# Editing a minibinder against a K Homology domain-containing protein

The target was a eukaryotic K Homology domain-containing protein.

Target sequence: MEIVENNQEQIKNNQQENLEIEDQKVNKDFDGEGFEENQDTNIVLEKIDQFSKNIEISQQEENKKKYELRRIPIPPHRMTPLRNSWEKIVTTIVENLKLQIRMNTKRKSIEIKTSDFTEENNAISRATDFLKAFCLGFELNDAVALLRLDDLYIETFEIKDVKNLHGDHLSRCIGRISGEKGKTKFAIENATRTRICLADQKVHLLGSYANIKQARDAICALILGSPPGKVYSSLRYISKRYTEKF

Starting binder sequence: DDDELFDNLVGILLLPDGSWIEFYNDNGELKAIYHSADPDDEPEEVSIEEAIKIYKEKKKEHR

In silico complex, binder last:
Amino acid sequence: MEIVENNQEQIKNNQQENLEIEDQKVNKDFDGEGFEENQDTNIVLEKIDQFSKNIEISQQEENKKKYELRRIPIPPHRMTPLRNSWEKIVTTIVENLKLQIRMNTKRKSIEIKTSDFTEENNAISRATDFLKAFCLGFELNDAVALLRLDDLYIETFEIKDVKNLHGDHLSRCIGRISGEKGKTKFAIENATRTRICLADQKVHLLGSYANIKQARDAICALILGSPPGKVYSSLRYISKRYTEKF
Amino acid sequence: DDDELFDNLVGILLLPDGSWIEFYNDNGELKAIYHSADPDDEPEEVSIEEAIKIYKEKKKEHR
């Protein structure tokens, strides 16, 4: 499908920035800048020719397949991270799921739909989970795991559902979950094999169901006032018993 | 209509500065929309010739 070709051509263009000067026919302007412009012109013209051919193919198709379309709203604070990572996100969706993807800047949403090459029945759902994870605040590399693995989930809970906190007390609670330079958060992530995202006074957890439960319990203990050392000891004890279960 | 644009999308050209150009089928004619790297700018319909210029300029600037 066209999005797949576009992504591959963009990657190809980046690699071709180190192009050779082997064309015998061409250059009255042997200055390096003129040569580079001729290569860029040839690349874009080839892509446009392919787009024109895709119009012809599309017009010849009887479009009998129903296309499944989904829109994912982009939170305003995630628009810049999304734009900075857009090439990688498009490439990832197209290569892993063979979906069509577009950023609708007017609606401020990501649009995905099935293509003629989409093979998986749940491709739209998996892409939605991945894109929502990125929009929640997870790093792209962490969110990609949702596309590779079937047993990963995201669970969200609000700090207020564990303990009703406001103002400075809420801020200190968030600071306790993160710890100095994020060390507490990182320790919980490593011990439970999860990823933790703190945003809008909510806690988002990415991982397997069992691992999320352990991470949630640890974070809830911190919210309720348990010192980090006690929480770490509890995680090590549970992890030790789990591995000794055989 | 934005919904019809996605239905008629035939290609996207991603540019090094984070801008991109969408190419779509308008009743058999290839047309282009430029999305600048500045999120405050509105998307702009451009001719195919202007799309080629934009691509070349962005590639030259990136070097």

All structures and changes in binding described here were predicted by a computational model, and none was observed experimentally.

## 1. R63Q

The calculation rated R63Q about level with the starting parent sequence, which was retained. Arg63, at the binder's C-terminus, had formed salt bridges with target Glu36 and Asp40, whereas the neutral glutamine found no lasting partner. Those salt bridges therefore seemed dispensable, although contacts also changed elsewhere.

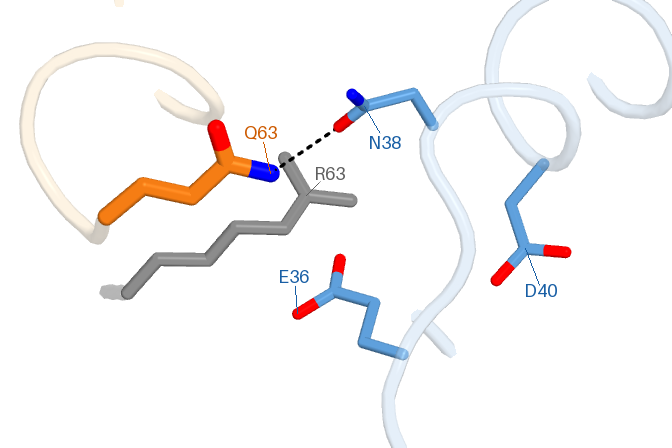
R63Q near target Glu36, Asn38 and Asp40, with the old side chain gray, the new one orange and target residues blue. In every panel, a dashed line is a polar contact in that particular model; the text goes by what most predictions agree on, which may be fewer bonds.

## 2. R63L

R63L was neither favored nor disfavored by the calculation, and it was not kept. Leucine gave up the same salt bridges and only grazed target Phe30 as the binder shifted position. With charged, polar and hydrophobic residues faring alike, this terminal position appeared to contribute little.

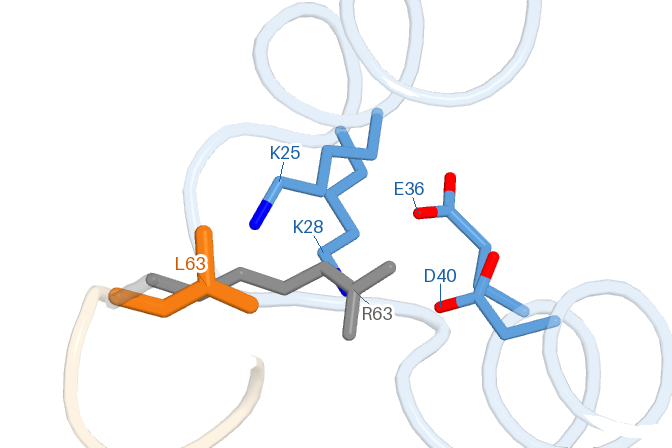
R63L with target Lys25, Lys28, Glu36 and Asp40.

## 3. H62Y

The H62Y mutant was less likely to bind, by the model, and was dropped. His62, at the end of the binder's second helix, had held no stable contact with the target, yet with the larger tyrosine the binder could not be placed reliably. The contacts did not explain this result.

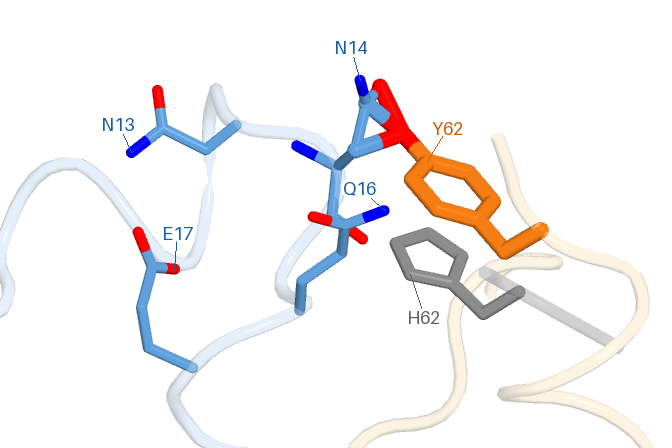
H62Y with target Asn13, Asn14, Gln16 and Glu17.

## 4. V10H

The calculation disfavored V10H, so the parent sequence stood. Val10, in the binder's first strand, had rested against Phe51 and Ile55 on a target helix. The histidine mutant yielded no trustworthy bound structure. A polar ring was plausibly a poor match for this hydrophobic patch, since burying it means shedding water without gaining hydrogen-bond partners.

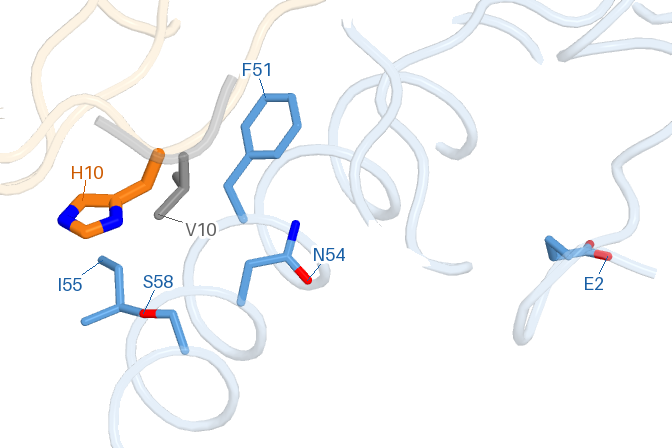
V10H with target Phe51, Asn54, Ile55 and Ser58.

## 5. I12T/L14F/K59I

I12T/L14F/K59I was strongly favored by the calculation and became the parent sequence. In the binder's first strand, Ile12 had only brushed target Phe51 and Ile101, and Leu14 had leaned on target Glu87. Now the binder shifted, and its Phe14 lay against target Glu2, Val4, Trp86, Glu87 and Val90. Backbone hydrogen bonds joined binder Phe14 to target Glu2, binder Thr12 to target Val4, and binder Val10 to target Asn6, the pattern of antiparallel strands pairing.

In the binder's second helix, Ile59 lost the lysine's contact with target Asp40 and scarcely reached target Glu2. The gain probably came from the strand pairing and the broader packing of the aromatic ring, but the edits arrived together and could not be credited separately.

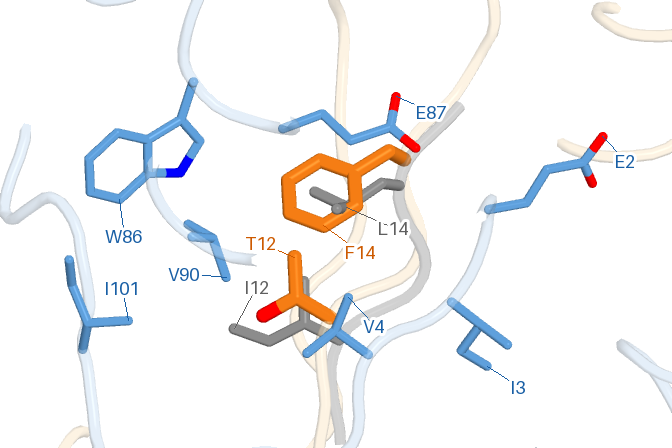
L14F and I12T with target Glu2, Val4, Trp86, Glu87 and Val90.

## 6. D1Q/D3A/I52V

By the model, D1Q/D3A/I52V was about as likely to bind as the parent sequence, which remained in place. Binder position 1 had no stable partner before or after. In the first helix, Ala3 gave up the aspartate's salt bridges with target Arg71 and Arg107, but also removed a negative charge near target Glu111, so the effects may have offset each other. In the binder's second helix, the smaller Val52 preserved the contact with target Leu45.

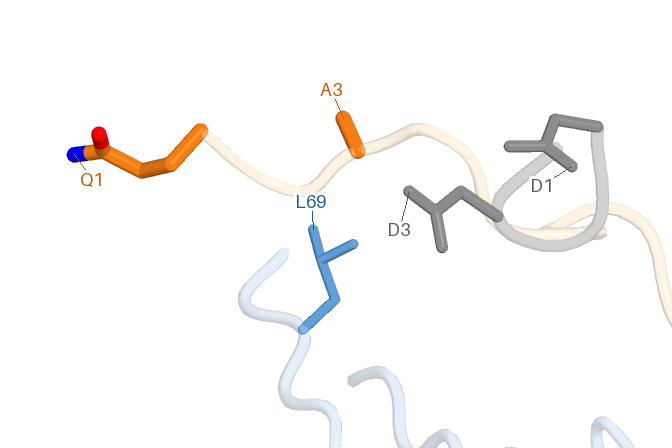
D3A and D1Q near target Leu69, with the old binder laid onto the new pose.

## 7. G18K

G18K made the design more likely to bind, by the model, and was carried forward. Gly18, in the binder's second strand, had made no persistent contact, while lysine reached across to lie against target Asn84. Its long side chain probably added useful contact surface. Replacing a flexible glycine may also have steadied the strand.

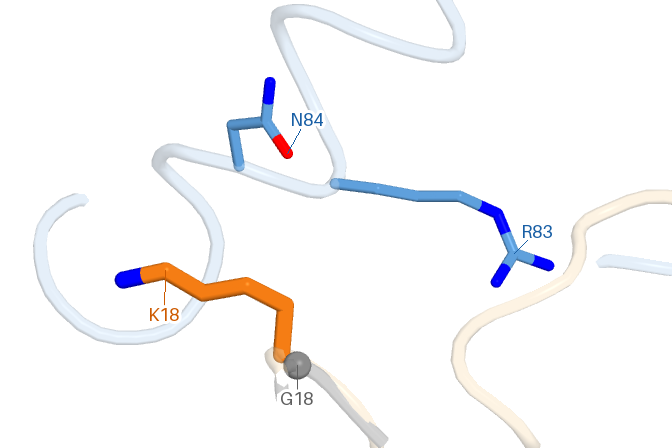
G18K with target Arg83 and Asn84.

## 8. W20H

W20H was strongly disfavored by the calculation and was discarded. Trp20, in the binder's second strand, had spanned target Arg83, Trp86, Met103 and Thr105, of which histidine retained only Trp86. The binder moved, and its Val10 lost the backbone hydrogen bond to target Asn6. The smaller, more polar ring apparently could not fill the tryptophan's space, and new polar contacts from binder Asp2 to target Arg102 and Asn104 did not compensate.

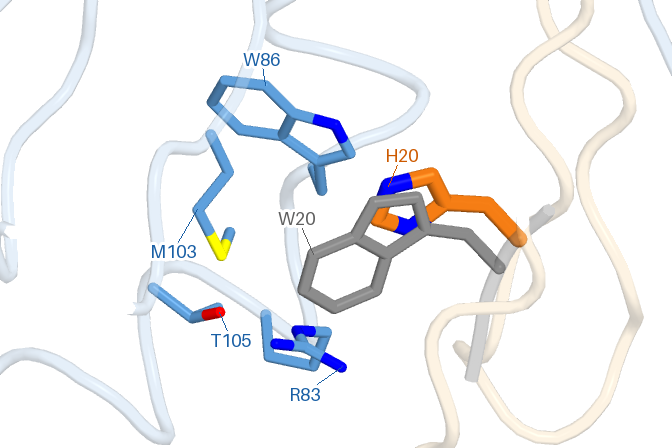
W20H with target Arg83, Trp86, Met103 and Thr105.

## 9. F14M

With F14M, the design was far less likely to bind, by the model, so phenylalanine stayed. Binder Phe14 had linked Glu2 and Val4, at the target's N-terminus, with the target helix bearing Trp86, Glu87 and Val90. Methionine gave no dependable complex to inspect. Because it too is hydrophobic, this single edit suggested that the site depended on the shape and rigidity of an aromatic ring.

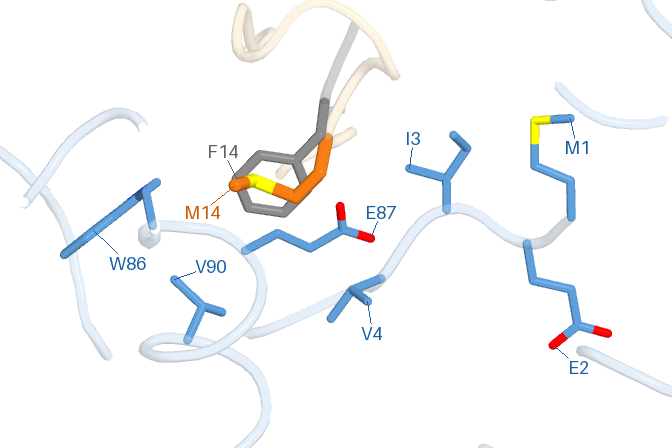
F14M with target Glu2, Val4, Trp86, Glu87 and Val90.

## 10. D7N/A37F

The calculation favored D7N/A37F, and both edits entered the parent sequence. Ala37, in a binder loop, had hardly reached target Arg83. Phenylalanine spread over target Thr80, Arg83 and Asn84, and a backbone hydrogen bond to that arginine appeared. In the binder's first helix, Asn7 stayed against target Lys113 but lost the aspartate's salt bridge.

Aromatic rings can pack well on arginine and on the carbon portions of polar side chains, which offered a plausible explanation. Neither edit was tested alone, however, and binder Asp2 also gained bonds to target Arg102 and Asn104.

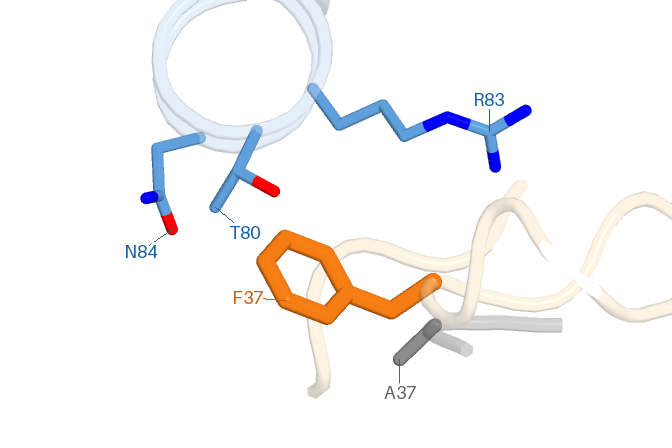
A37F with target Thr80, Arg83 and Asn84.

## 11. V10L/E45D

V10L/E45D left predicted binding essentially unchanged and was not adopted. Like valine, binder Leu10 sat against target Phe51 and Ile55 and kept the backbone hydrogen bond with target Asn6. Position 45, in the binder's fourth strand, had no lasting target contact with either acid. Set beside V10H, this suggested that position 10 could accept a slightly larger side chain if it remained hydrophobic.

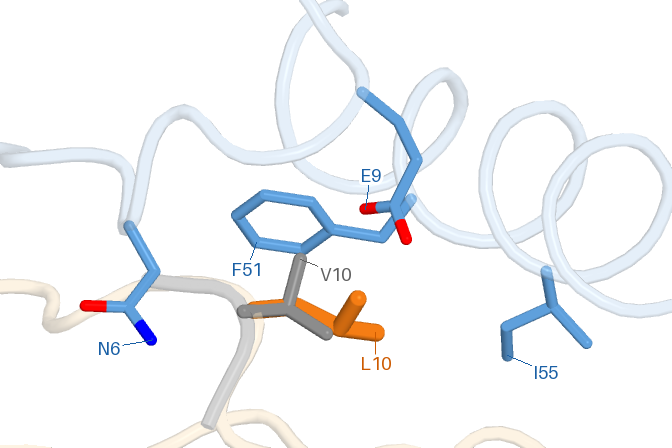
V10L with target Asn6, Glu9, Phe51 and Ile55.

## 12. L5N/L9H/F23Y

The L5N/L9H/F23Y mutant was heavily disfavored by the calculation and was set aside. Position 5, in the binder's first helix, only skimmed target Arg102 before and after. In the following loop, His9 traded the leucine's contact with target Asn6 for packing and a backbone hydrogen bond at target Gln100. In the binder's second strand, Phe23 had met target Ile48 and Phe51, whereas Tyr23 met target Val44 and Ile48 in a shifted complex. Each edit added polarity, which may have disturbed hydrophobic packing, but their shares of the loss were unknown.

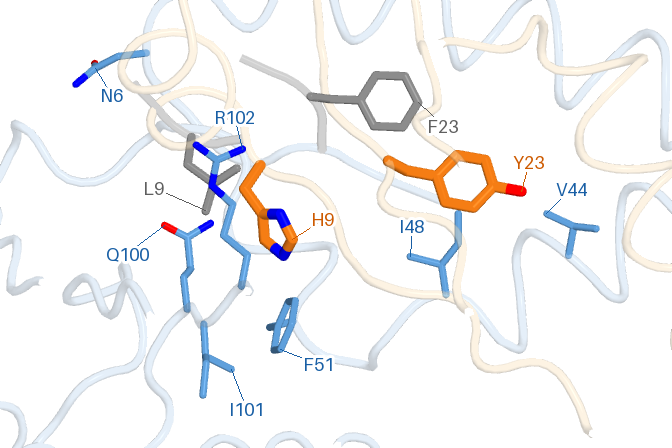
L9H and F23Y with target Asn6, Val44, Ile48, Phe51 and Gln100.

## 13. F23R/P43E

By the model, F23R/P43E was less likely to bind, and the parent sequence was kept. Binder Arg23 lost the phenylalanine's contacts with target Ile48 and Phe51, and the binder shifted. In a binder loop, Pro43 had just brushed target Thr105, while Glu43 hydrogen-bonded to it and formed a salt bridge with target Lys106. The likely reading was that these polar gains could not repay the loss of hydrophobic packing.

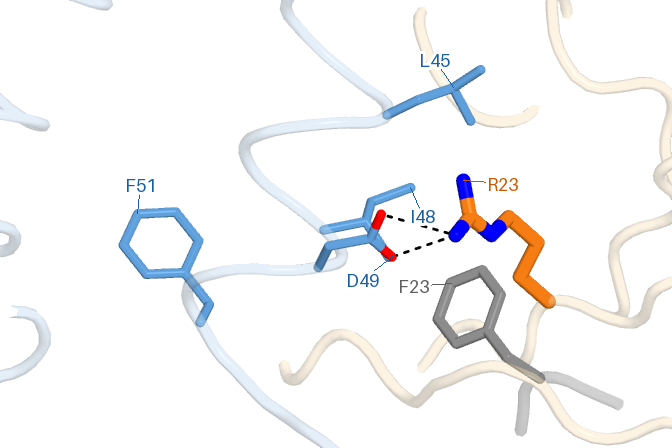
F23R with target Leu45, Ile48, Asp49 and Phe51.

## 14. D1S/V10L/R63Q

The calculation showed no clear preference between D1S/V10L/R63Q and the parent sequence, so the edits were not kept. Binder Leu10 reproduced the valine's contacts with target Asn6, Phe51 and Ile55. At the binder's termini, neither Asp1 nor Arg63 had been steadily engaged. Ser1 remained free and Gln63 only grazed target Glu37, leaving the interface much as it was.

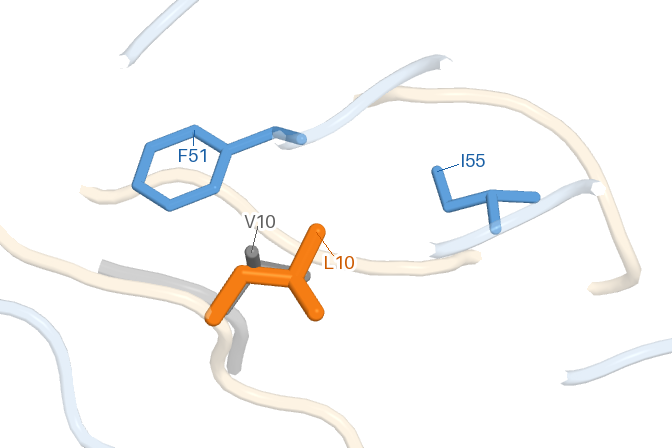
V10L with target Phe51 and Ile55.

## 15. V10L/R63Q

V10L/R63Q was neutral in the calculation, and the parent sequence stood. Binder Leu10 again covered target Phe51 and Ile55 and paired with the backbone of target Asn6, while position 63 had no regular partner as arginine or glutamine. The similar outcome with and without D1S implied that the binder's first residue mattered little.

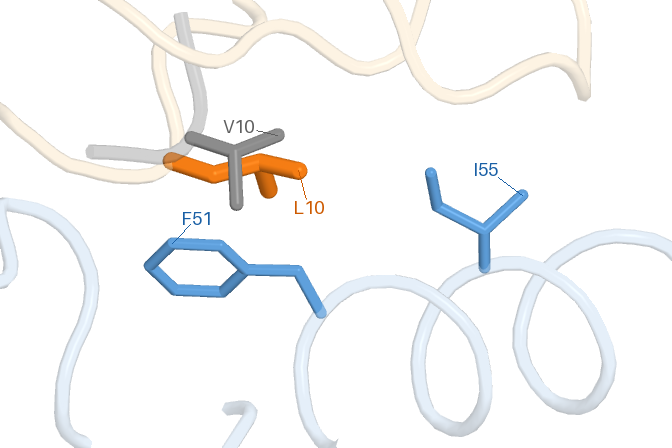
V10L beside target Phe51 and Ile55.

## 16. V10L/P43A

The model found V10L/P43A about equally likely to bind, and it was not carried forward. Binder Leu10 preserved the valine's contacts, and Ala43, like the proline, made only glancing contact with target Thr105. This binder loop did not seem to need the rigidity of proline.

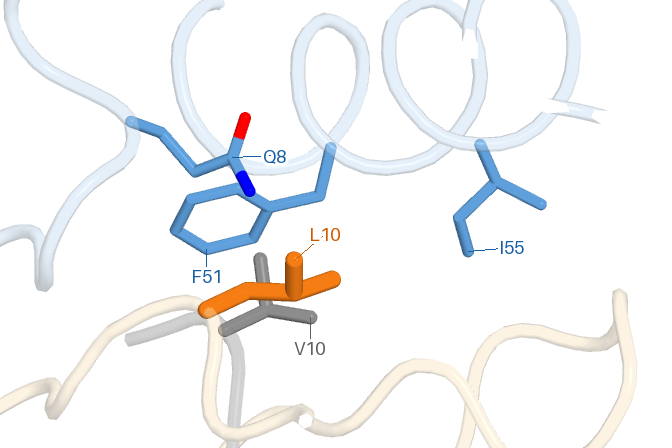
V10L with target Gln8, Phe51 and Ile55.

## 17. L13F/F23Y/P43D

L13F/F23Y/P43D was disfavored by the calculation and was dropped. Leu13, in the binder's first strand, had nestled against target Glu2, Ile3 and Val44. Phenylalanine kept target Val44 but exchanged the others for Lys47 and Phe51. Binder Tyr23 retained the contacts with target Ile48 and Phe51, and binder Asp43 gained a hydrogen bond to target Thr105. Reduced packing on the target's N-terminus, or a hydroxyl beside a hydrophobic patch, could have caused the loss, but neither was isolated.

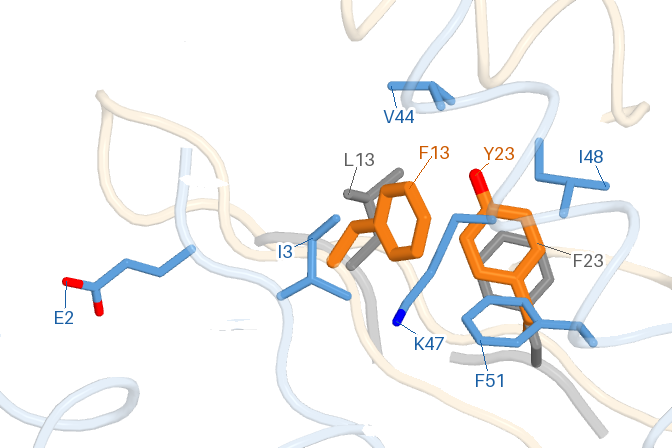
L13F and F23Y with target Glu2, Ile3, Val44, Lys47, Ile48 and Phe51.

## The final design and what the predictions favored

The best design was mutant 10, which carried D7N/I12T/L14F/G18K/A37F/K59I and was far more likely to bind than the starting sequence, by the model.

Final binder sequence: DDDELFNNLVGTLFLPDKSWIEFYNDNGELKAIYHSFDPDDEPEEVSIEEAIKIYKEKIKEHR

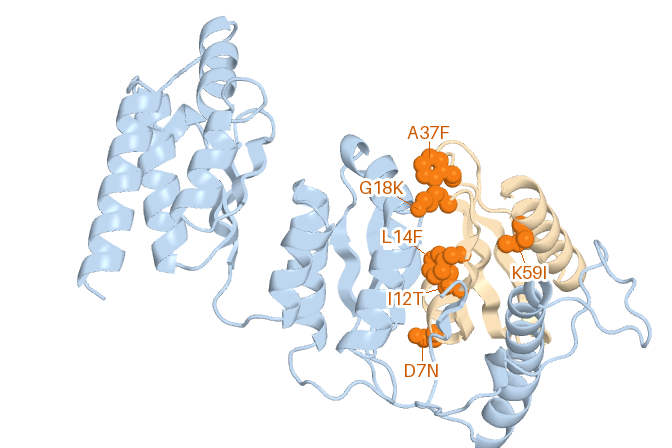
The final complex, with the target pale blue, the binder pale orange and side chains that differ from the start as orange spheres.

The predictions favored a binder whose first strand paired with the target's N-terminus through the backbone at positions 10, 12 and 14, supported by large aromatic side chains. The clearest cases were binder Phe14, against target Val4, Trp86 and Val90, and binder Trp20, against target Arg83, Trp86 and Met103. Nearby, the calculation favored binder Lys18 on target Asn84 and, in combination with D7N, binder Phe37 over target Thr80, Arg83 and Asn84.

Along the target helix bearing Val44, Ile48, Phe51 and Ile55, the preferred designs offered hydrophobic side chains: valine or leucine at binder position 10 and, on the weaker evidence of combined edits, leucine at 13 and phenylalanine at 23. Binder Phe6 also lay broadly across the target's strands, though it was never edited.

The predictions argued against replacing the rings at binder positions 14 and 20 with smaller or more flexible groups, and against bringing polar or charged residues to positions 10 and 23. They were largely indifferent to positions 1 and 63, although tyrosine at 62 was disfavored. Overall, they favored preserving strand pairing and close hydrophobic packing over adding salt bridges.